# Editing a nanobody against UPF0235 protein GH146_00215

Target, UPF0235 protein GH146_00215: MRLQETAQGVVLDVYVKPNSKEFRLELDEGELVVLCREAPVKGKVNKELLKKFSRLFGRKVELVSGFTSRQKKFLISDIEVDEVNRILASASNTR

Starting nanobody, numbered sequentially along the chain: QVQLQESGGGLVQAGGSLRLSCAASERTSRFGAMGWFRQGPGKEREFAAAIRMSDGSTYYADSVKGRFTISRDNDKNTVYLQMNSLKPDDTAVYYCAAEVLFAEGAHSNPRTYPYWGQGTQVTVSS

Co-folded model of the target and the binder:
């Protein structure tokens, strides 16, 4: 799992665990696992992720694959891979 | 919170060898990659080597390829840089670094590494 730079921004791969007690980011072996509070029904997990990621990165975030899968890809617009790594490092230190 | 501590630097004759160690305060398996950068006198910091933690793939700057070997011991949360056939031009402060997610194609860019050690001096005399 990796960060991929594109002309529009950075593609972020995540694995989602729904029905969690809290929203939390976990990093292991270069993989991003996201604990979501919402149940995996009616797009609620996707809405939670889009809201949380938009706030985290301060950029437009779009779900580009994995709409019904726990393995998802998000496009973070107008950002570079080094900034994404810095933001994720800061978030894992505080949460 | 994440702390990286280098050791193993020192003075060595040209042609000699040193092994650097970088101990992490957290499991090294949580990182996308770990690497070594170096800064010689009056020079900018430059890439030396990196290892992708998910599969153990290794990457080297052309200037060290064939002479330096990066390796890891996940049980000890440590990454190593074995430096052989040392030359005076290898004289530098060597820094350990770690990144959160592997930045394919940019792993040699120091800006992608949010975590850094304090450095260890390597001096190679002729």
């Amino acid at each position: 799992m990796r960060l991929q730079e594109t002309a529009q921004g950075v593609v972020l791969d995540v694995y989602v665990k729904p029905n969690s007690k809290e929203f939390r980011l976990e990093l292991d072996e270069g993989e991003l696992v996201v604990l979501c509070r919402e149940a995996p029904v009616k797009g609620k997990v996707n809405k939670e992720l889009l809201k949380k990621f938009s706030r985290l990165f301060g950029r437009k975030v779009e779900l580009v694959s994995g709409f019904t899968s726990r393995q998802k890809k998000f496009l973070i617009s107008d950002i570079e891979v080094d900034e994404v790594n810095r933001i994720l490092a800061s978030a894992s230190n505080t949460r | 919170q994440v702390q990286l501590q280098e050791s193993g630097g020192g003075l060595v004759q040209a042609g000699g060898s040193l092994r650097l160690s970088c101990a992490a305060s957290e499991r090294t398996s949580r990182f996308g990659a770990m690497g070594w950068f170096r800064q010689g006198p009056g020079k900018e910091r430059e890439f030396a080597a990196a290892i992708r933690m998910s599969d153990g793939s290794t990457y080297y700057a052309d200037s060290v390829k064939g002479r330096f070997t990066i390796s890891r011991d996940n049980d000890k949360n440590t990454v190593y840089l074995q430096m052989n056939s040392l030359k005076p031009d290898d004289t530098a402060v060597y820094y350990c670094a770690a990144e959160v997610l592997f930045a394919e194609g940019a792993h040699s860019n120091p800006r992608t590494y949010p975590y850094w050690g304090q450095g260890t001096q390597v001096t190679v005399s002729s």

All structures and changes in binding described here are computed predictions, and none has been checked by experiment.

## Step 1: Positions 100, 111 and 114

Together, the CDR3 edits V100->L, R111->T and P114->N are expected to reduce affinity sharply. The original residues grip a target helix: V100 packs against L88 and A89, R111 forms a salt bridge with D82, and P114 rests on N85 and A89. The variant has no reliable pose, and no single edit can be blamed. The starting design remains the current lead.

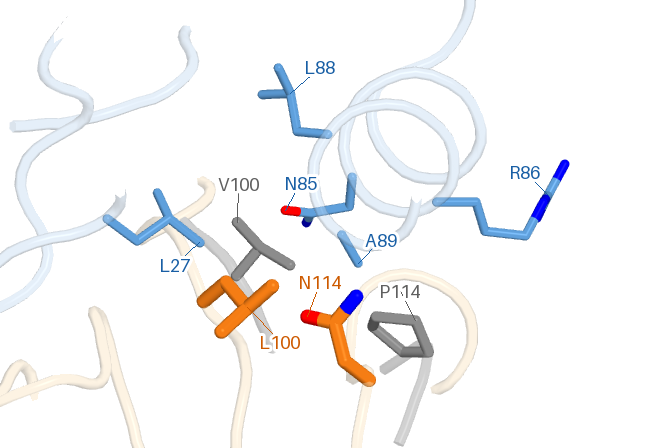
V100->L and P114->N near target L27, N85, L88 and A89, with old side chains gray, new ones orange and target residues blue. Throughout, dashed lines are the polar contacts of just the one model drawn; the description keeps to bonds found in a majority of the models.

## Step 2: Position 52

R52->T in CDR2 is expected to enhance affinity. The binder's arginine sits close to target R2, another positive charge. Threonine makes no stable target contact here, so the benefit probably comes from relieving repulsion. Binder T112 also gains a backbone hydrogen bond to target N85. The edit enters the current lead.

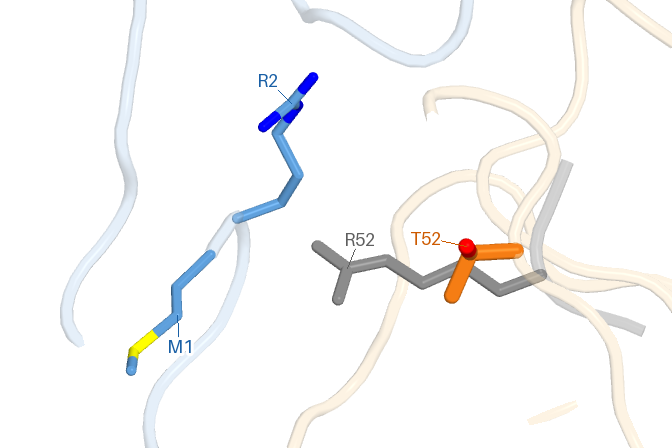
R52->T beside target M1 and R2.

## Step 3: Positions 54, 99 and 104

Enhanced affinity is expected from combining S54->D in CDR2 with E99->P and E104->P in CDR3. Where serine only grazes target E29, D54 forms a salt bridge with R2 and a hydrogen bond to the M1 backbone. Position 104 trades a backbone hydrogen bond with target L3 for packing on R2, while position 99 stays at the fringe of N85. Charge pairing and a stiffer loop may both help, but their shares cannot be separated. All three edits are kept.

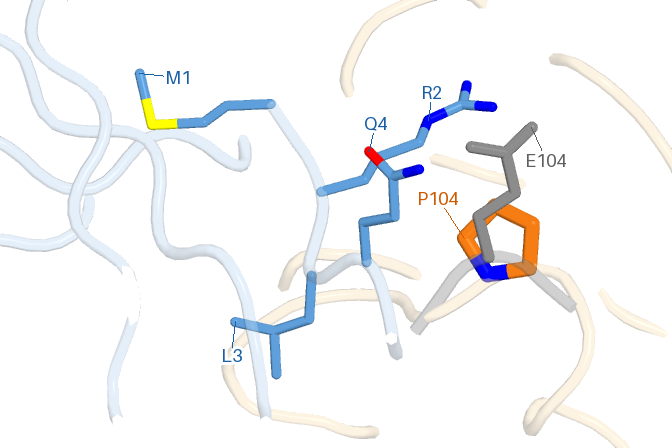
E104->P alongside target M1, R2, L3 and Q4.

## Step 4: Position 54

D54->Y is expected to reduce affinity greatly. Tyrosine packs on target R2 but gives up the salt bridge and the bond to M1. Binder T52, D55 and Y59 lose their contacts with R2 as well, suggesting that the bulky, neutral ring disrupts the polar cluster around that arginine. D54 stays.

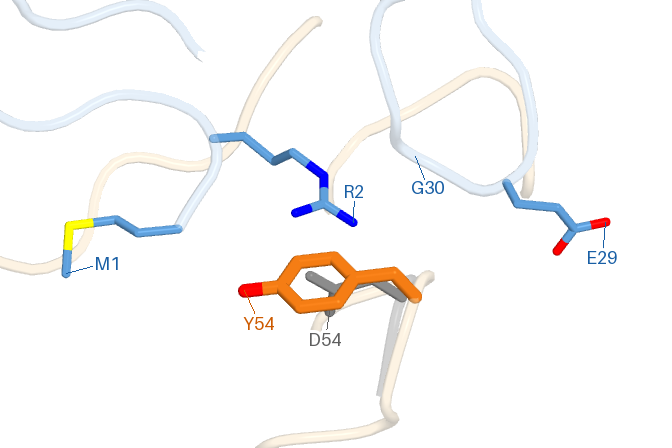
D54->Y with target M1, R2, E29 and G30.

## Step 5: Position 59

With Y59->F in CDR2, expected affinity is essentially unchanged. Removing the hydroxyl removes a hydrogen bond to target R2, leaving only a glancing contact. That bond appears dispensable, perhaps because R2 has other partners. The current lead keeps Y59.

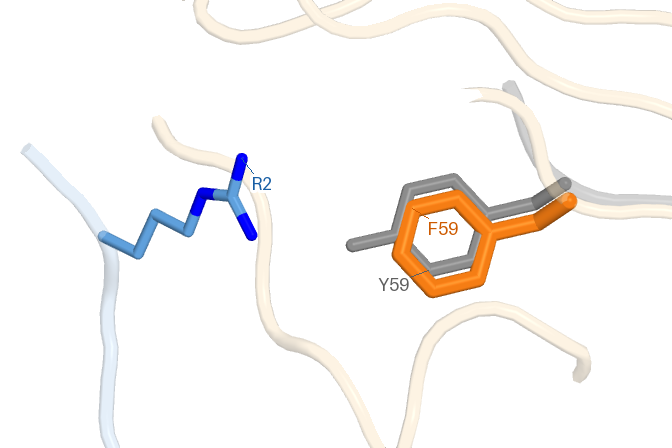
Y59->F next to target R2.

## Step 6: Position 106

A106->Q in CDR3 is expected to leave affinity about the same. Glutamine preserves alanine's packing on target V81 and also reaches E5, packing and hydrogen bonding there. A new polar contact may only repay the cost of shedding water and ordering a flexible side chain. The edit is not carried forward.

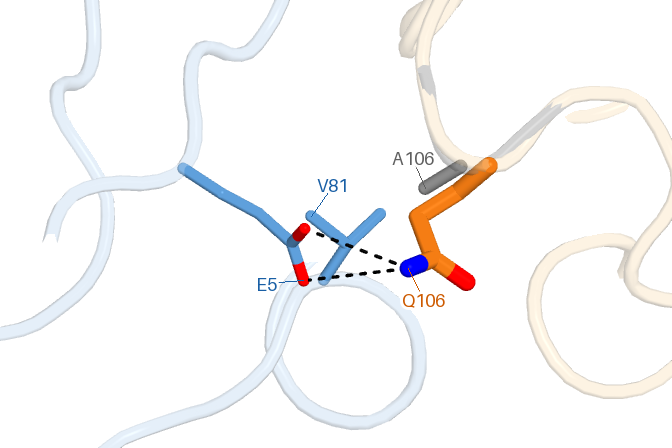
A106->Q with target E5 and V81.

## Step 7: Position 32

G32->N in CDR1 is expected to enhance affinity substantially. Glycine hardly reaches target G30, whereas asparagine packs on it and hydrogen bonds to the backbones of both M1 and G30. Its amide plausibly ties these two target loop segments to the binder. Nearby, binder R30 gains contacts with target E29 and G30, although the bonds from D54 to target M1 and from Y59 to target R2 disappear. This variant becomes the current lead.

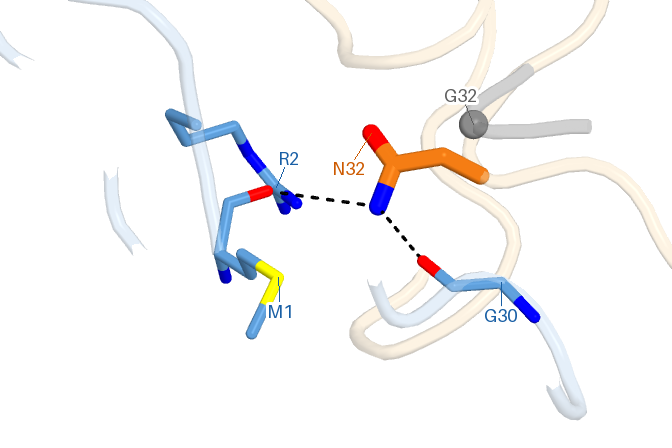
G32->N among target M1, R2 and G30.

## Step 8: Positions 55, 100 and 115

A large reduction in affinity is expected from D55->E in CDR2 together with V100->Y and Y115->R in CDR3. E55 keeps the salt bridge to target R2, R115 keeps the hydrogen bond to N93, and Y100 extends its contacts to L32 and S92. However, binder T52 loses its hydrogen bond and packing with R2, and R30 loses its backbone bond to target G30. The extra contacts evidently do not rescue the combination, which is dropped.

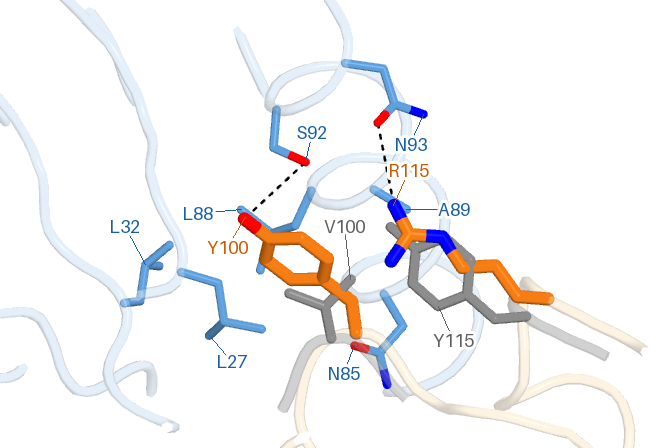
V100->Y and Y115->R near target L32, N85, L88, A89, S92 and N93.

## Step 9: Position 52

T52->I is expected to reduce affinity markedly. In the current lead, threonine both packs on target R2 and hydrogen bonds to it. Isoleucine is larger, lacks the hydroxyl and makes only slight contact, while binder D54 and F102 also lose their hold on R2. A small polar residue seems to suit this position, and T52 is retained.

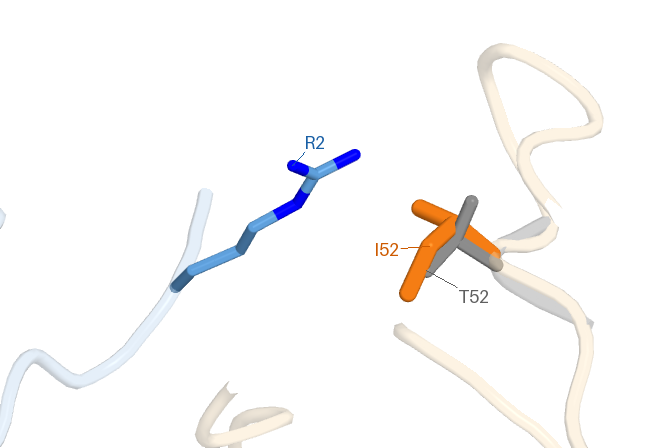
T52->I facing target R2.

## Step 10: Position 55

For D55->F, the expectation is a steep reduction in affinity. Aspartate forms a salt bridge with target R2, while phenylalanine finds no lasting target contact. Losing the charge pair with nothing in its place is the likely cause. The edit is discarded.

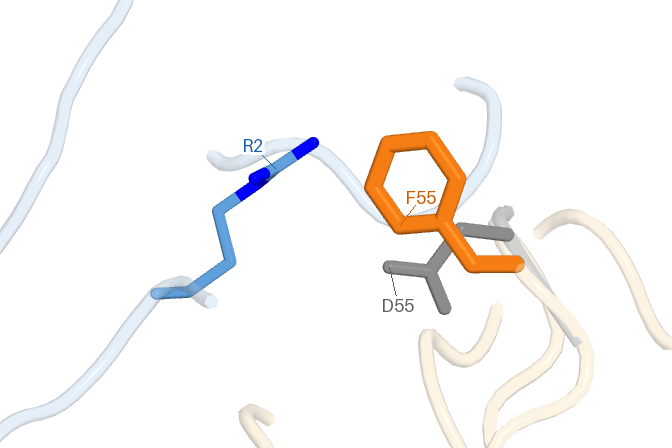
D55->F near target R2.

## Step 11: Positions 52, 100 and 106

Combining T52->R, V100->L and A106->R is expected to reduce affinity severely. The replaced residues contact target R2, L88 and A89, and V81, respectively, but the new complex cannot be modelled with confidence. Restoring the positive charge removed in step 2 may contribute. V100->L again appears in a variant without a dependable pose, though never on its own. The current lead stands.

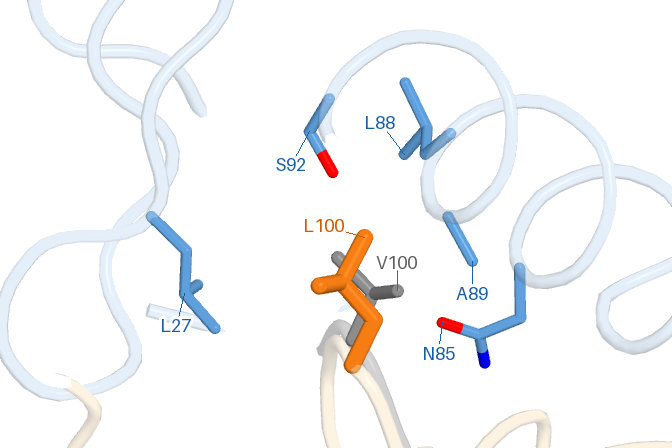
V100->L with target L27, N85, L88, A89 and S92.

## Step 12: Position 101

L101->I in CDR3 is expected to reduce affinity considerably. Leucine packs on target M1, L3 and L32. Isoleucine keeps M1, L3 and the backbone bond to N85, but exchanges L32 for R2, G30 and L88. Binder R30 and N32 lose hydrogen bonds to target G30, and T52 loses its bond to R2. Branching closer to the backbone may shift the fit enough to disturb these neighbors. L101 remains.

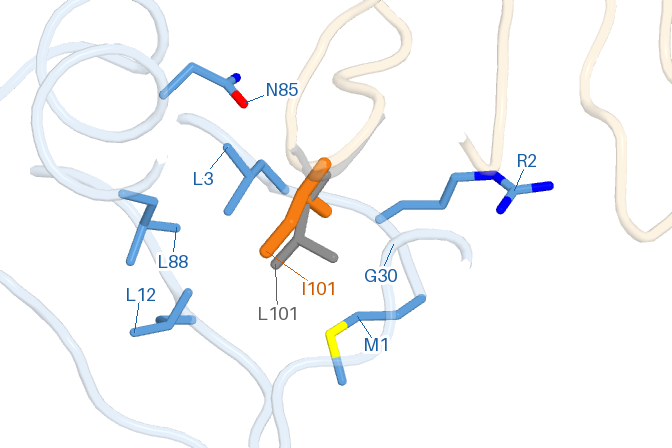
L101->I among target M1, R2, L3, G30, N85 and L88.

## Step 13: Position 112

No appreciable change in affinity is expected from T112->V in CDR3. The similarly shaped valine loses packing on target V81 but retains packing on D82 and the backbone hydrogen bond to N85. The threonine hydroxyl therefore seems unimportant. The edit is not adopted.

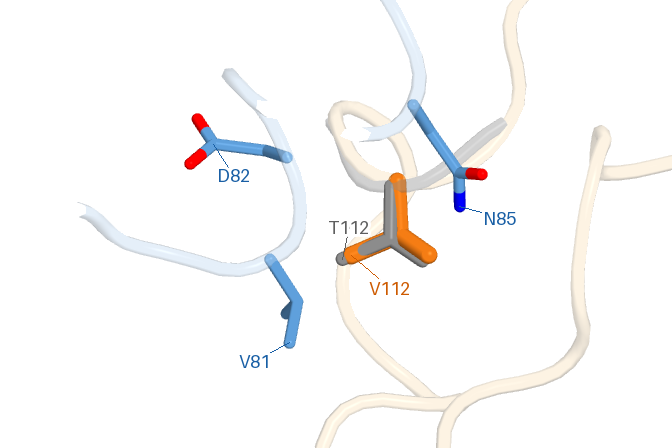
T112->V beside target V81, D82 and N85.

## Step 14: Position 32

N32->S is expected to reduce affinity strongly. Serine still packs on target G30 but makes neither of asparagine's hydrogen bonds to the M1 and G30 backbones, probably because it is too short. Binder D54 regains its bond to M1, apparently without compensating. Together with step 7, this points to the value of the amide, and N32 stays.

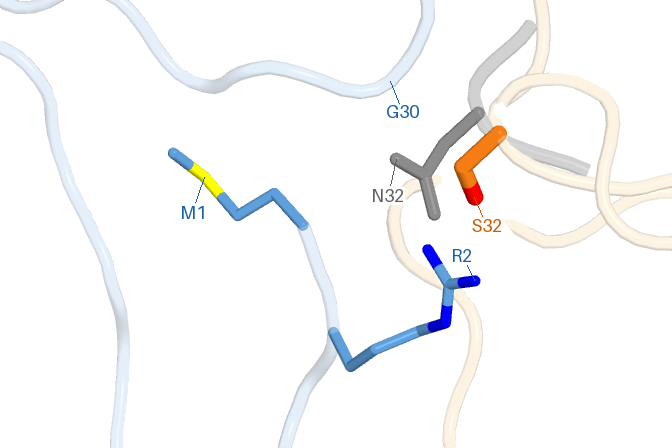
N32->S with target M1, R2 and G30.

## Step 15: Position 111

Reduced affinity is expected for R111->Y. Tyrosine packs on target D82, as arginine does, but offers no salt bridge and makes no hydrogen bond in its place. Covering a carboxylate without giving it a polar partner may be the cost. The current lead is unchanged.

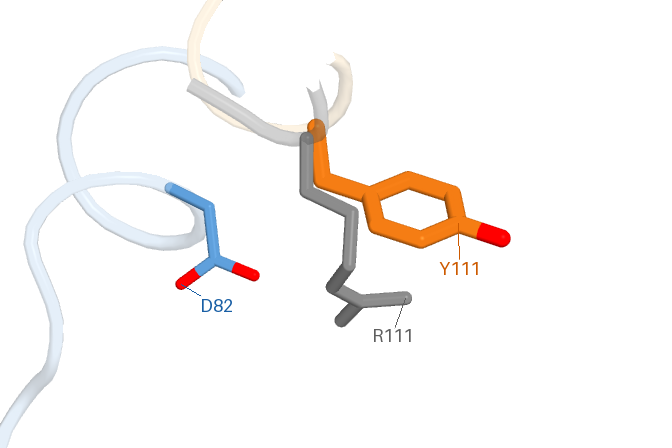
R111->Y against target D82.

## Step 16: Position 111

R111->S is expected to have little effect on affinity. Serine also gives up the salt bridge, but it both packs on target D82 and hydrogen bonds to it. The comparison with tyrosine suggests that D82 needs a polar partner, which does not have to be charged. With no gain, R111 is kept.

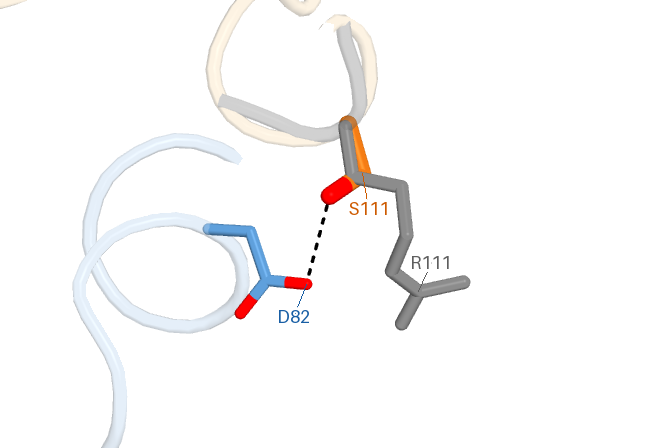
R111->S against target D82.

## Step 17: Position 55

On its own, D55->E is expected to reduce affinity greatly. The salt bridge to target R2 survives, yet binder T52 loses its hydrogen bond and packing with that arginine, just as in step 8. The extra methylene may hold R2 in a less favorable position. Length as well as charge appears to matter, so D55 remains.

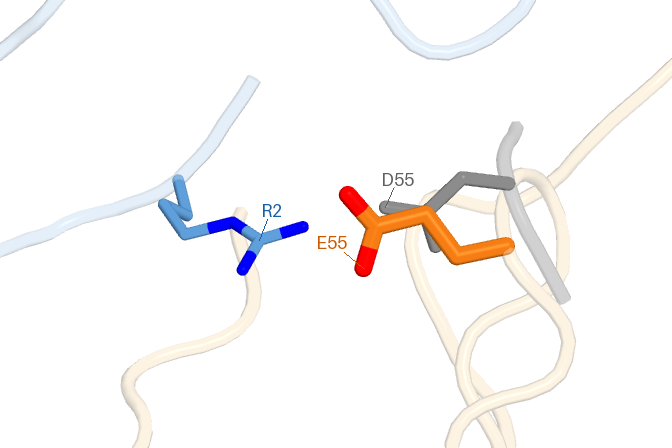
D55->E beside target R2.

## Step 18: Positions 104, 112 and 115

The CDR3 edits P104->R, T112->S and Y115->R are jointly expected to reduce affinity. Position 104 stops packing on target R2. S112 keeps the backbone bond to N85 but no longer packs on V81 or D82, and position 115 loses its hydrogen bond to N93. Any of these losses could contribute, and none of the edits is carried forward.

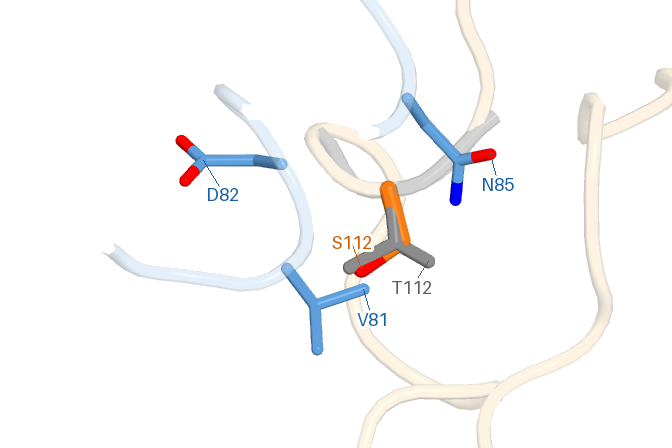
T112->S near target V81, D82 and N85.

## Step 19: Position 99

P99->T is expected to bring a major reduction in affinity. Proline only brushes target N85, and the variant yields no trustworthy pose, so contacts do not explain the result. Proline may help shape the start of CDR3 for the residues that follow. P99 is retained.

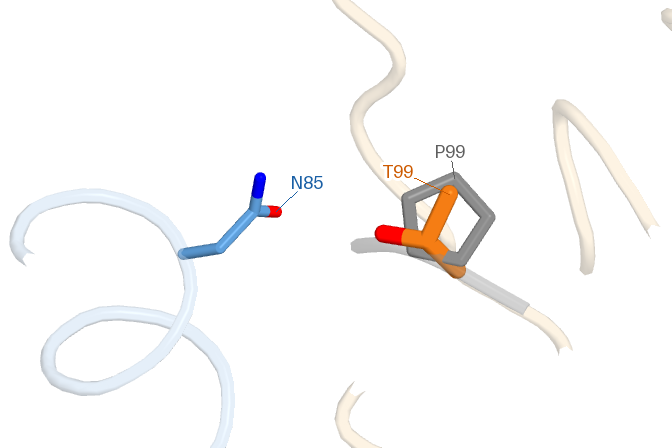
P99->T near target N85.

## The final design

The best design overall is the lead from step 7, which carries G32->N, R52->T, S54->D, E99->P and E104->P. Its interface is modelled with confidence, and its expected affinity is far higher than that of the starting nanobody.

Final sequence: QVQLQESGGGLVQAGGSLRLSCAASERTSRFNAMGWFRQGPGKEREFAAAITMDDGSTYYADSVKGRFTISRDNDKNTVYLQMNSLKPDDTAVYYCAAPVLFAPGAHSNPRTYPYWGQGTQVTVSS

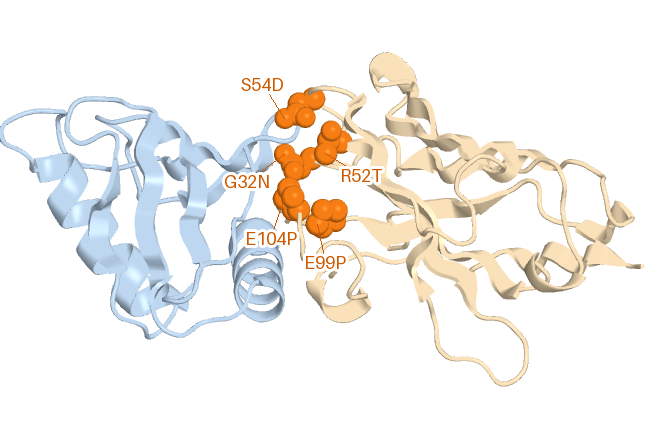
The final complex, with the target pale blue, the binder pale orange and the side chains that differ from the start shown as orange spheres.

## What this target wants from a binder

The predictions favor a compact polar cluster around target R2: a small hydroxyl-bearing residue at binder position 52 and aspartates at 54 and 55. They also favor asparagine at 32, bridging the target's M1 and G30 backbones.

In CDR3, they favor proline at 99 and leucine at 101, the latter packed on target M1, L3 and L32. Binder V100, L101 and T112 make backbone hydrogen bonds to N85 in the target helix. Valine is the cautious choice at 100, although larger residues appear there only in combinations. Position 111 is best filled by a polar partner for target D82, either arginine or serine. Binder positions 59, 106 and 112 tolerate phenylalanine, glutamine and valine, respectively, without predicted benefit.

The predictions argue against a positive charge at 52, bulky residues at 52, 54 or 55, and tyrosine at 111. Even conservative edits such as D55->E and L101->I are disfavored, apparently because they disturb the hydrogen bonds of their neighbors.